The target was a CENP-V/GFA domain-containing protein from Pseudomonadota.

Target sequence: MSATRSIRCLCGAVGMKLTGEPAARAHCHCTACRDFHGVSMLSATAWPAERAIVVEGDVASFAHPARQMSRTFCRACGETVFGTNRLGMRVVPNAIVARAAGGALPDGLRPTMHLFYRHRIVDVRDALPKYLDGWDGPTDAA

Starting minibinder sequence: NAKEEAVNRVYRLLSNFFDSDPDPPDDKEARAEIIREVAEIIKSAGFELSDKGLERKYFSELREGLKNGDAEAAADAAVLLVKAAN

All structures and effects on binding described here were computational predictions, and none was measured.

Our calculations indicated that the first candidate, V7I/N8T, strongly disfavored complex formation relative to the starting design. In the binder's first helix, Val7 had grazed target Pro48 and Arg51, while Asn8 had rested on target Ala23 and hydrogen-bonded to Arg51 and the backbone of Glu21 and Pro22. Isoleucine adds bulk and threonine lacks the amide, but no reliable pose emerged to show which mattered.

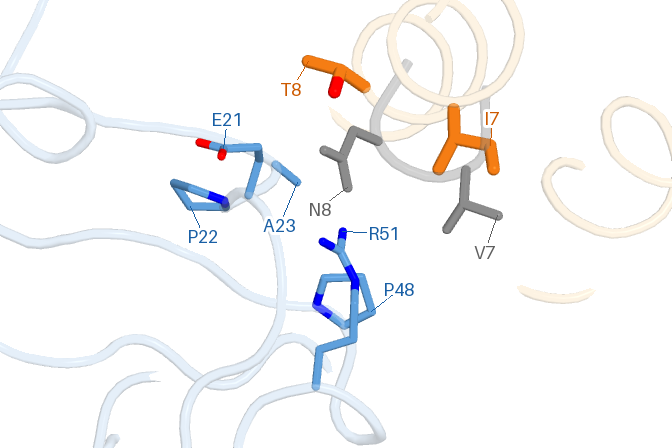
V7I/N8T near target Glu21, Pro22, Ala23, Pro48 and Arg51, with old side chains gray, new ones orange and target residues blue. Dashes in these pictures mark polar contacts in a single prediction; a bond that most other predictions lack is treated as absent in the text.

The L14I/N16D candidate's predicted affinity sank far below that of the starting design. Further along the first helix, Leu14 had brushed target Leu87, and Asn16 had lain against target Gly134 and Trp135, hydrogen-bonding to the tryptophan's backbone. An aspartate may be unwelcome beside this acidic target loop, although the new complex was too uncertain to confirm it.

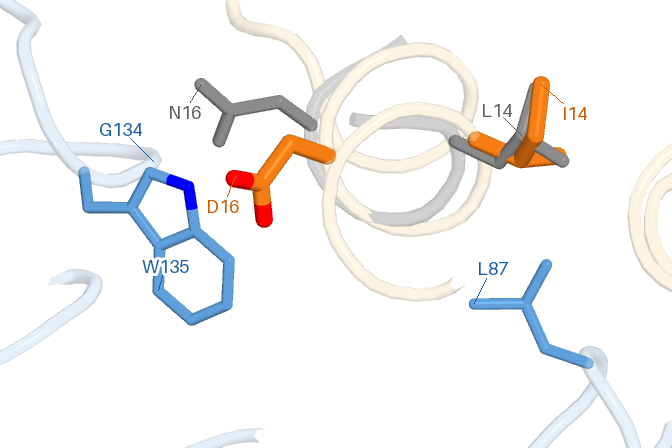
L14I/N16D superimposed on the earlier pose, beside target Leu87, Gly134 and Trp135.

Checked in silico, N8T/A71G looked about even with the starting design, which was retained. Binder Thr8 lost the asparagine's hydrogen bonds, and Gly71, in the fourth helix, only skimmed target Arg86 and Leu87, where alanine had packed. Binder Glu4 and Asp19 also lost contacts. In possible compensation, binder Ser15 gained a hydrogen bond to target Trp135, and binder Asp21 engaged target Thr31 and Phe116. Asn8 was thus replaceable in this setting, suggesting that the first candidate had suffered from V7I or from the pairing.

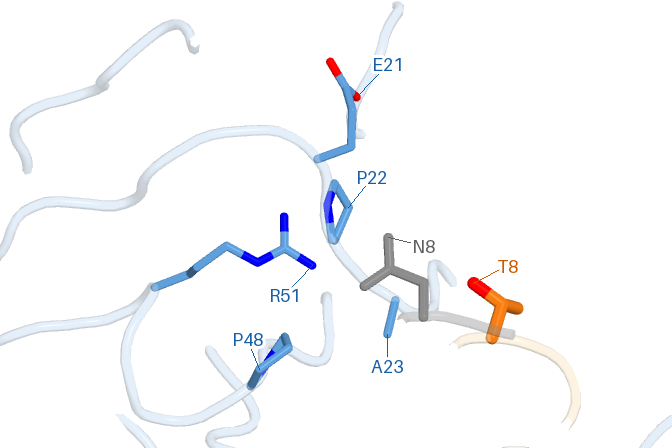
N8T beside target Glu21, Pro22, Ala23, Pro48 and Arg51.

For D19V/A71L, the predicted consequence was much weaker binding. Asp19, in the loop after the binder's first helix, had leaned on target Phe116, and binder Ala71 had fitted against target Arg86 and Leu87. Leucine may have been too large for the alanine's place, but the candidate had no trustworthy pose in which to check this.

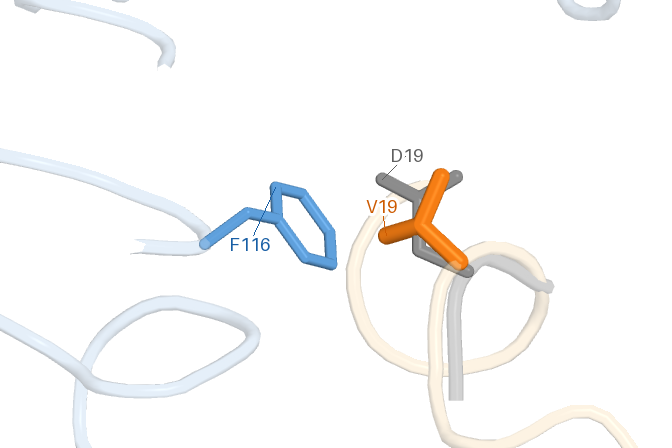
D19V superimposed on the earlier pose, beside target Phe116.

Relative to the best design so far, still the starting one, E4L/E72F made a far poorer binder in the calculations. Binder Glu4, early in the first helix, had hydrogen-bonded to target Ser2 and lain along Arg51. Glu72, in the fourth helix, had lightly touched the target from Arg86 to Gly88. Both substitutions put hydrophobic groups in place of carboxylates near arginines, a plausible cost, though no dependable complex was obtained.

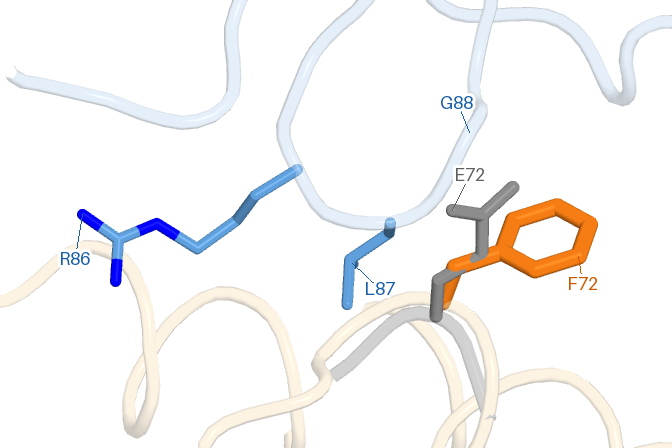
E72F beside target Arg86, Leu87 and Gly88.

When N8Q/E72K was assessed, it was predicted to bind far less strongly than the best design so far. Its position on the target was unresolved. Glutamine carries the amide of binder residue 8 one carbon further out, perhaps beyond its backbone partners, while lysine at binder position 72 brings positive charge toward target Arg86. Either could have contributed.

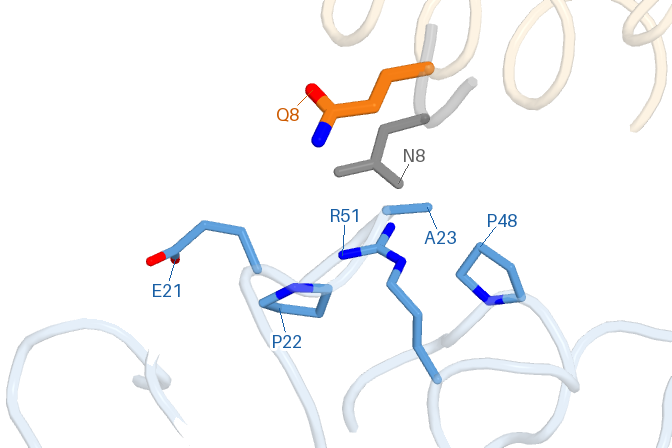
N8Q beside target Glu21, Pro22, Ala23, Pro48 and Arg51.

Our calculations indicated that R12A/K83Q strongly disfavored complex formation. Arg12, in the binder's first helix, had hydrogen-bonded to the backbone of target Ala23 and packed against that residue and Trp135. Lys83, in the fourth helix, had formed a salt bridge with target Glu50. Alanine lacks the reach for the former role and glutamine the charge for the latter, which may explain why no credible pose remained.

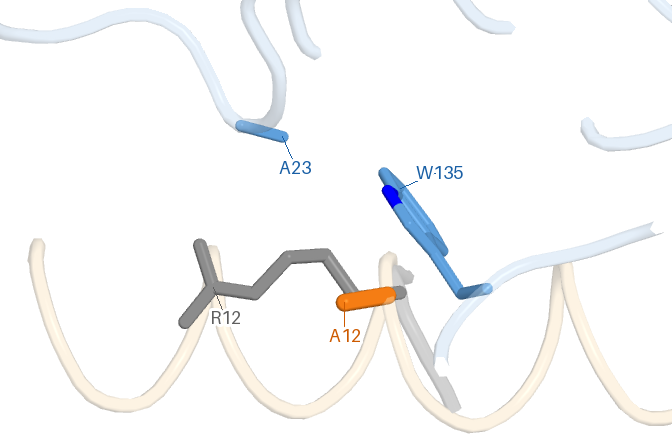
R12A beside target Ala23 and Trp135.

The E4D/D19F candidate's predicted affinity rose far above that of the starting design, and it became the best design so far. The shorter binder Asp4 gave up the hydrogen bond to target Ser2 but formed a salt bridge with Arg51. Binder Phe19 left target Phe116, the aspartate's partner, and settled against Asn85, Arg86 and Leu87. Binder Val7 and Leu14 also closed in on target Pro48 and Leu87, respectively. An aromatic ring covering the Leu87 loop offered an attractive explanation, but the substitutions arrived together, and both were carried forward.

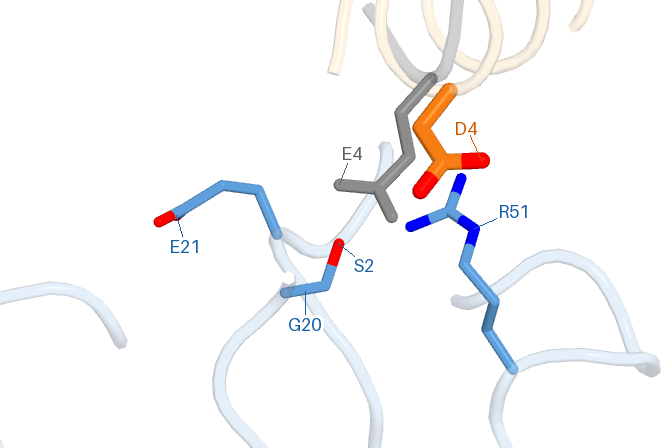
E4D beside target Ser2, Gly20, Glu21 and Arg51.

Checked in silico on this new background, D4G/F18Y looked like a major downgrade. Binder Gly4 lost the salt bridge to target Arg51 and held no stable contact. Late in the first helix, Phe18 had packed against target Leu87 and made a backbone hydrogen bond to Arg86, whereas tyrosine scarcely reached either. Binder Phe19 gained contact with target Phe116, but binder Asn8 released the target backbone and Ala71 parted from target Leu87, suggesting a shift across the interface.

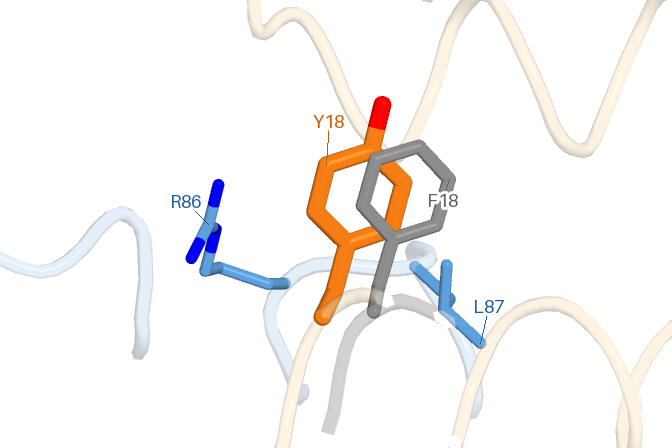
F18Y beside target Arg86 and Leu87.

For N16T/E72Q, the prediction was that binding held about steady, and neither substitution was kept. Binder Thr16 only grazed target Trp135 and Asp136, where asparagine had packed against the tryptophan. Binder Gln72 preserved a backbone-to-backbone hydrogen bond with target Arg86 and added contact with Leu87 and Gly88, while binder Phe19 slipped off target Asn85. Small gains and losses may have cancelled.

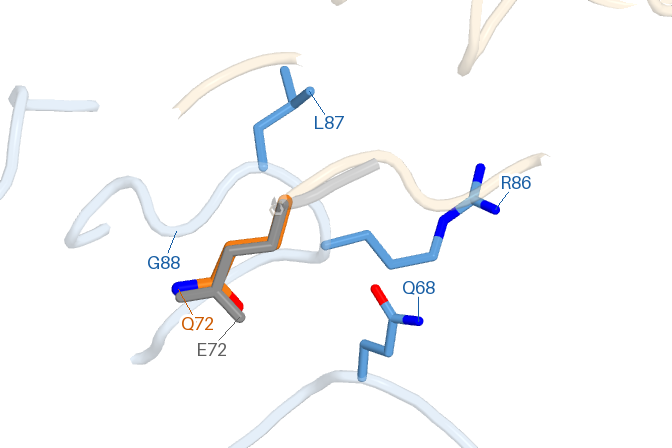
E72Q beside target Gln68, Arg86, Leu87 and Gly88.

Relative to the best design so far, Y11M/N16Y gave a much poorer predicted binder. Tyr11, in the middle of the binder's first helix, had spanned a hydrophobic patch formed by target Pro48, Leu87 and Met89. Flexible methionine may have covered it less well than a ring, or tyrosine at binder position 16 may have crowded target Trp135. Without a reliable pose, both readings stayed open.

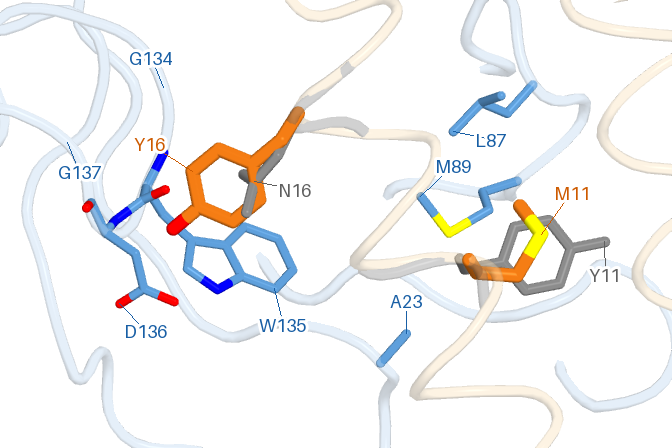
Y11M/N16Y superimposed on the earlier pose, near target Leu87, Met89, Trp135 and Asp136.

On assessment, Y11I/R12K was expected to bind far more weakly than the best design so far. It could not be placed with confidence. Isoleucine kept binder position 11 hydrophobic but lacked the tyrosine's reach, and lysine kept the charge of Arg12 without its flat guanidinium group. Shape may therefore have mattered against the target's hydrophobic patch, against its Trp135, or both.

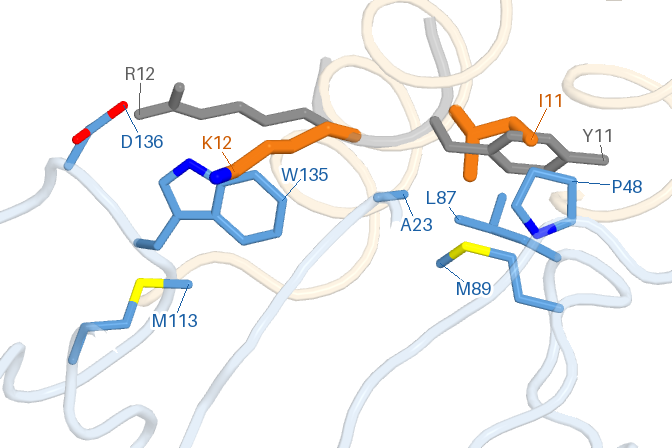
Y11I/R12K superimposed on the earlier pose, near target Ala23, Pro48, Leu87, Met89 and Trp135.

Our calculations indicated that R12E/F18D weighed heavily against complex formation. Binder Arg12 had rested on target Trp135, and binder Phe18 on target Leu87. The substitutions would bring one carboxylate toward the acidic loop around the tryptophan and another against a nonpolar leucine. Both seemed poor chemical matches, though no convincing structure was available to inspect.

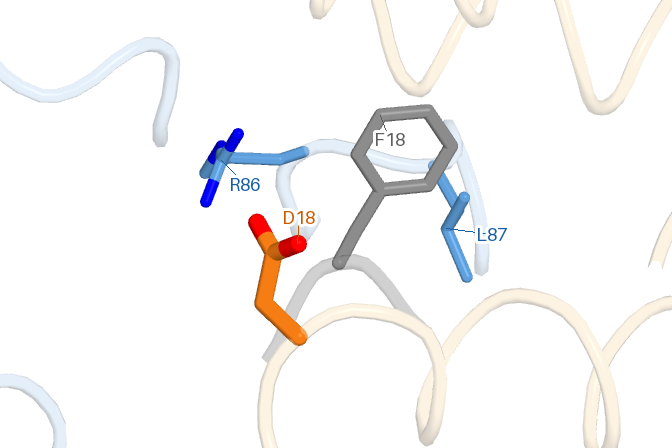
F18D superimposed on the earlier pose, beside target Arg86 and Leu87.

The Y11R/F19V candidate's computed affinity fell far below that of the best design so far. Binder Tyr11 and Phe19 had both touched target Leu87, and with their rings gone no well-defined complex emerged. Arginine would put a charge on the hydrophobic patch, and valine was probably too short to cover the target from Asn85 to Leu87.

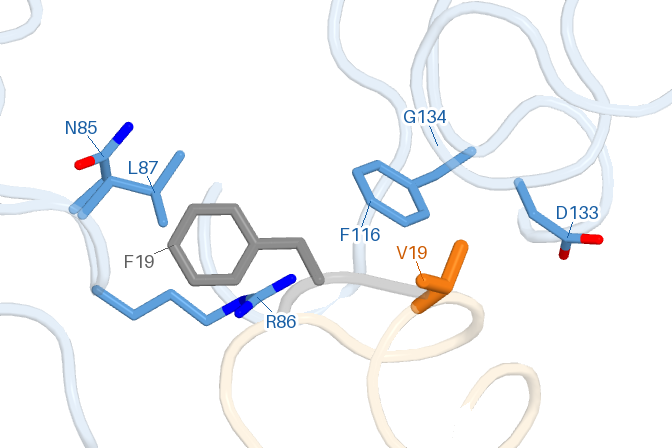
F19V near target Asn85, Arg86, Leu87 and Phe116.

Checked in silico, D4N/V7F looked like a large step backward. Asparagine could not preserve the salt bridge between binder Asp4 and target Arg51, and phenylalanine needed much more room than binder Val7 had occupied against target Pro48. The pose was uncertain, but together with the earlier V7I candidate, the result hinted at limited space around position 7.

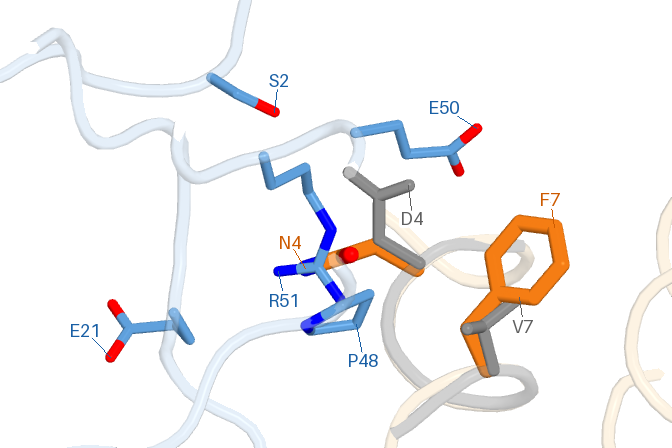
D4N/V7F superimposed on the earlier pose, near target Ser2, Pro48 and Arg51.

For F19V/D21L, the modelled consequence was weaker binding. Binder Val19 touched target Phe116 instead of covering Asn85, Arg86 and Leu87. In the same binder loop, Asp21 had hydrogen-bonded to target His119 and packed against Phe116 and Asp133, whereas leucine found no lasting partner. Removing the like-charge approach to target Asp133 apparently did not repay these losses.

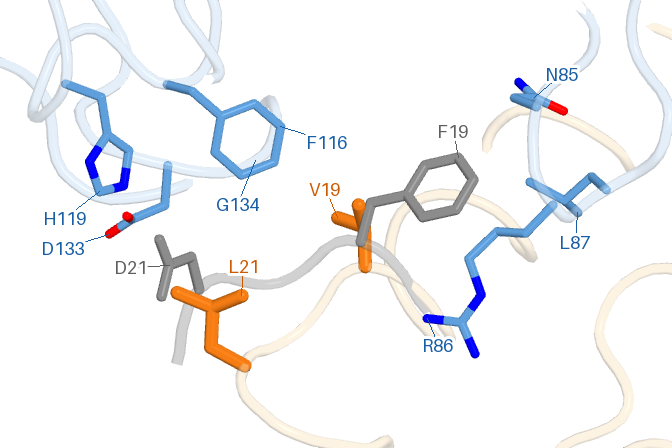
F19V/D21L near target Asn85, Arg86, Leu87, Phe116, His119 and Asp133.

Relative to the best design so far, D4E/N16R made a better predicted binder, and both substitutions were carried forward. Binder position 4 returned to glutamate, trading the salt bridge with target Arg51 for the hydrogen bond to Ser2 while still lying against the arginine. Binder Arg16 kept contact with target Trp135 and extended to Asp136, forming a salt bridge. A long cationic side chain plausibly suited this aromatic, acidic loop, although its effect was not separated from the reversion.

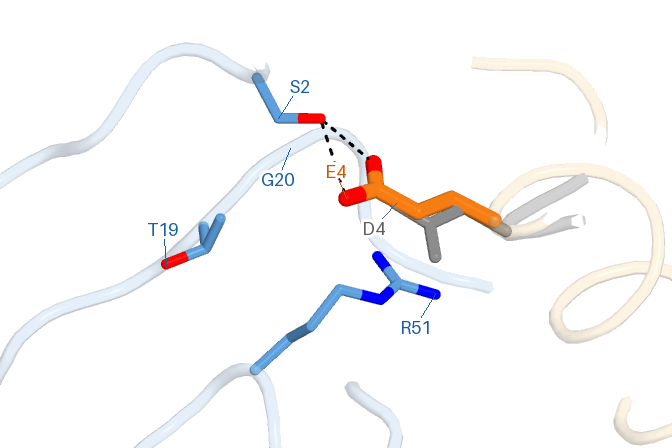
D4E beside target Ser2, Thr19, Gly20 and Arg51.

When S15F/E72D was assessed, it was predicted to bind far less strongly than the updated best design so far. In the binder's first helix, Ser15 had touched target Trp135, and phenylalanine additionally reached Leu87, Leu115 and Phe116. Binder Asp72 kept the backbone hydrogen bond with target Arg86. However, binder Asp21 lost its hold on target Phe116 and His119, so the new ring may have gained its contacts by displacing the binder's loop.

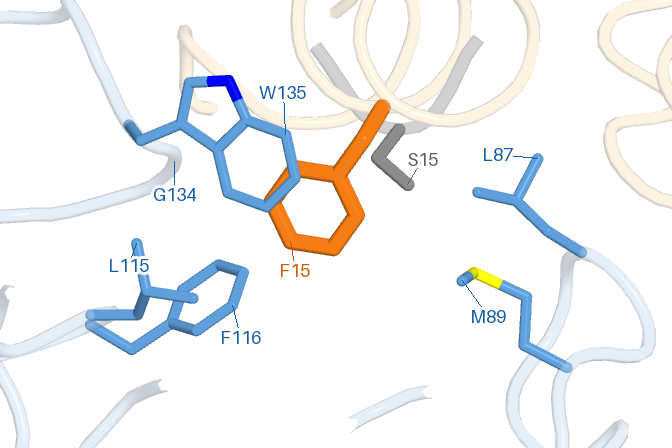
S15F near target Leu87, Leu115, Phe116 and Trp135.

The best design overall was the D4E/N16R candidate. With Glu4 restored, it differed from the start only by N16R/D19F, and it was predicted to bind far better, through a confidently modelled interface.

Final sequence: NAKEEAVNRVYRLLSRFFFSDPDPPDDKEARAEIIREVAEIIKSAGFELSDKGLERKYFSELREGLKNGDAEAAADAAVLLVKAAN

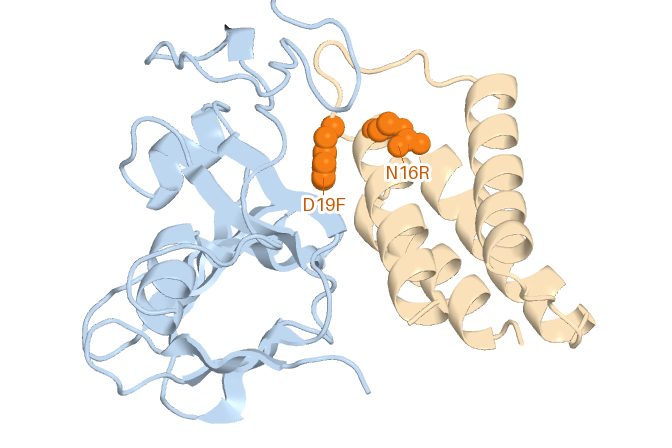
The final complex, with the target pale blue, the binder pale orange and the side chains of N16R/D19F as orange spheres.

The predictions favored a binder that surrounded target Leu87 with nonpolar side chains. Binder Tyr11, Phe18 and Phe19 supplied aromatic rings, supported by Leu14 and by the small Ala71 and Ala75 of the fourth helix, while a compact Val7 met target Pro48. At the target's Trp135 loop, the favored design combined a small Ser15 with a long, positive Arg16 able to reach target Asp136.

Polar contacts framed this center. The favored binders had an acidic residue at position 4 beside target Arg51, Arg12 near target Ala23, Asp21 bonded to target His119, and Lys83 paired with target Glu50. Binder Asn8 bonded to the target backbone but was replaceable in one setting, and position 72, which held target Arg86 through its backbone, accepted glutamine as well as glutamate.

The predictions disfavored candidates that added bulk at binder positions 7, 15 or 71, replaced the aromatic residues at 11, 18 or 19, removed the charge at 4, or put an acid at 12 or 16. Because substitutions were always tested in pairs, each of these single-position preferences remained an inference.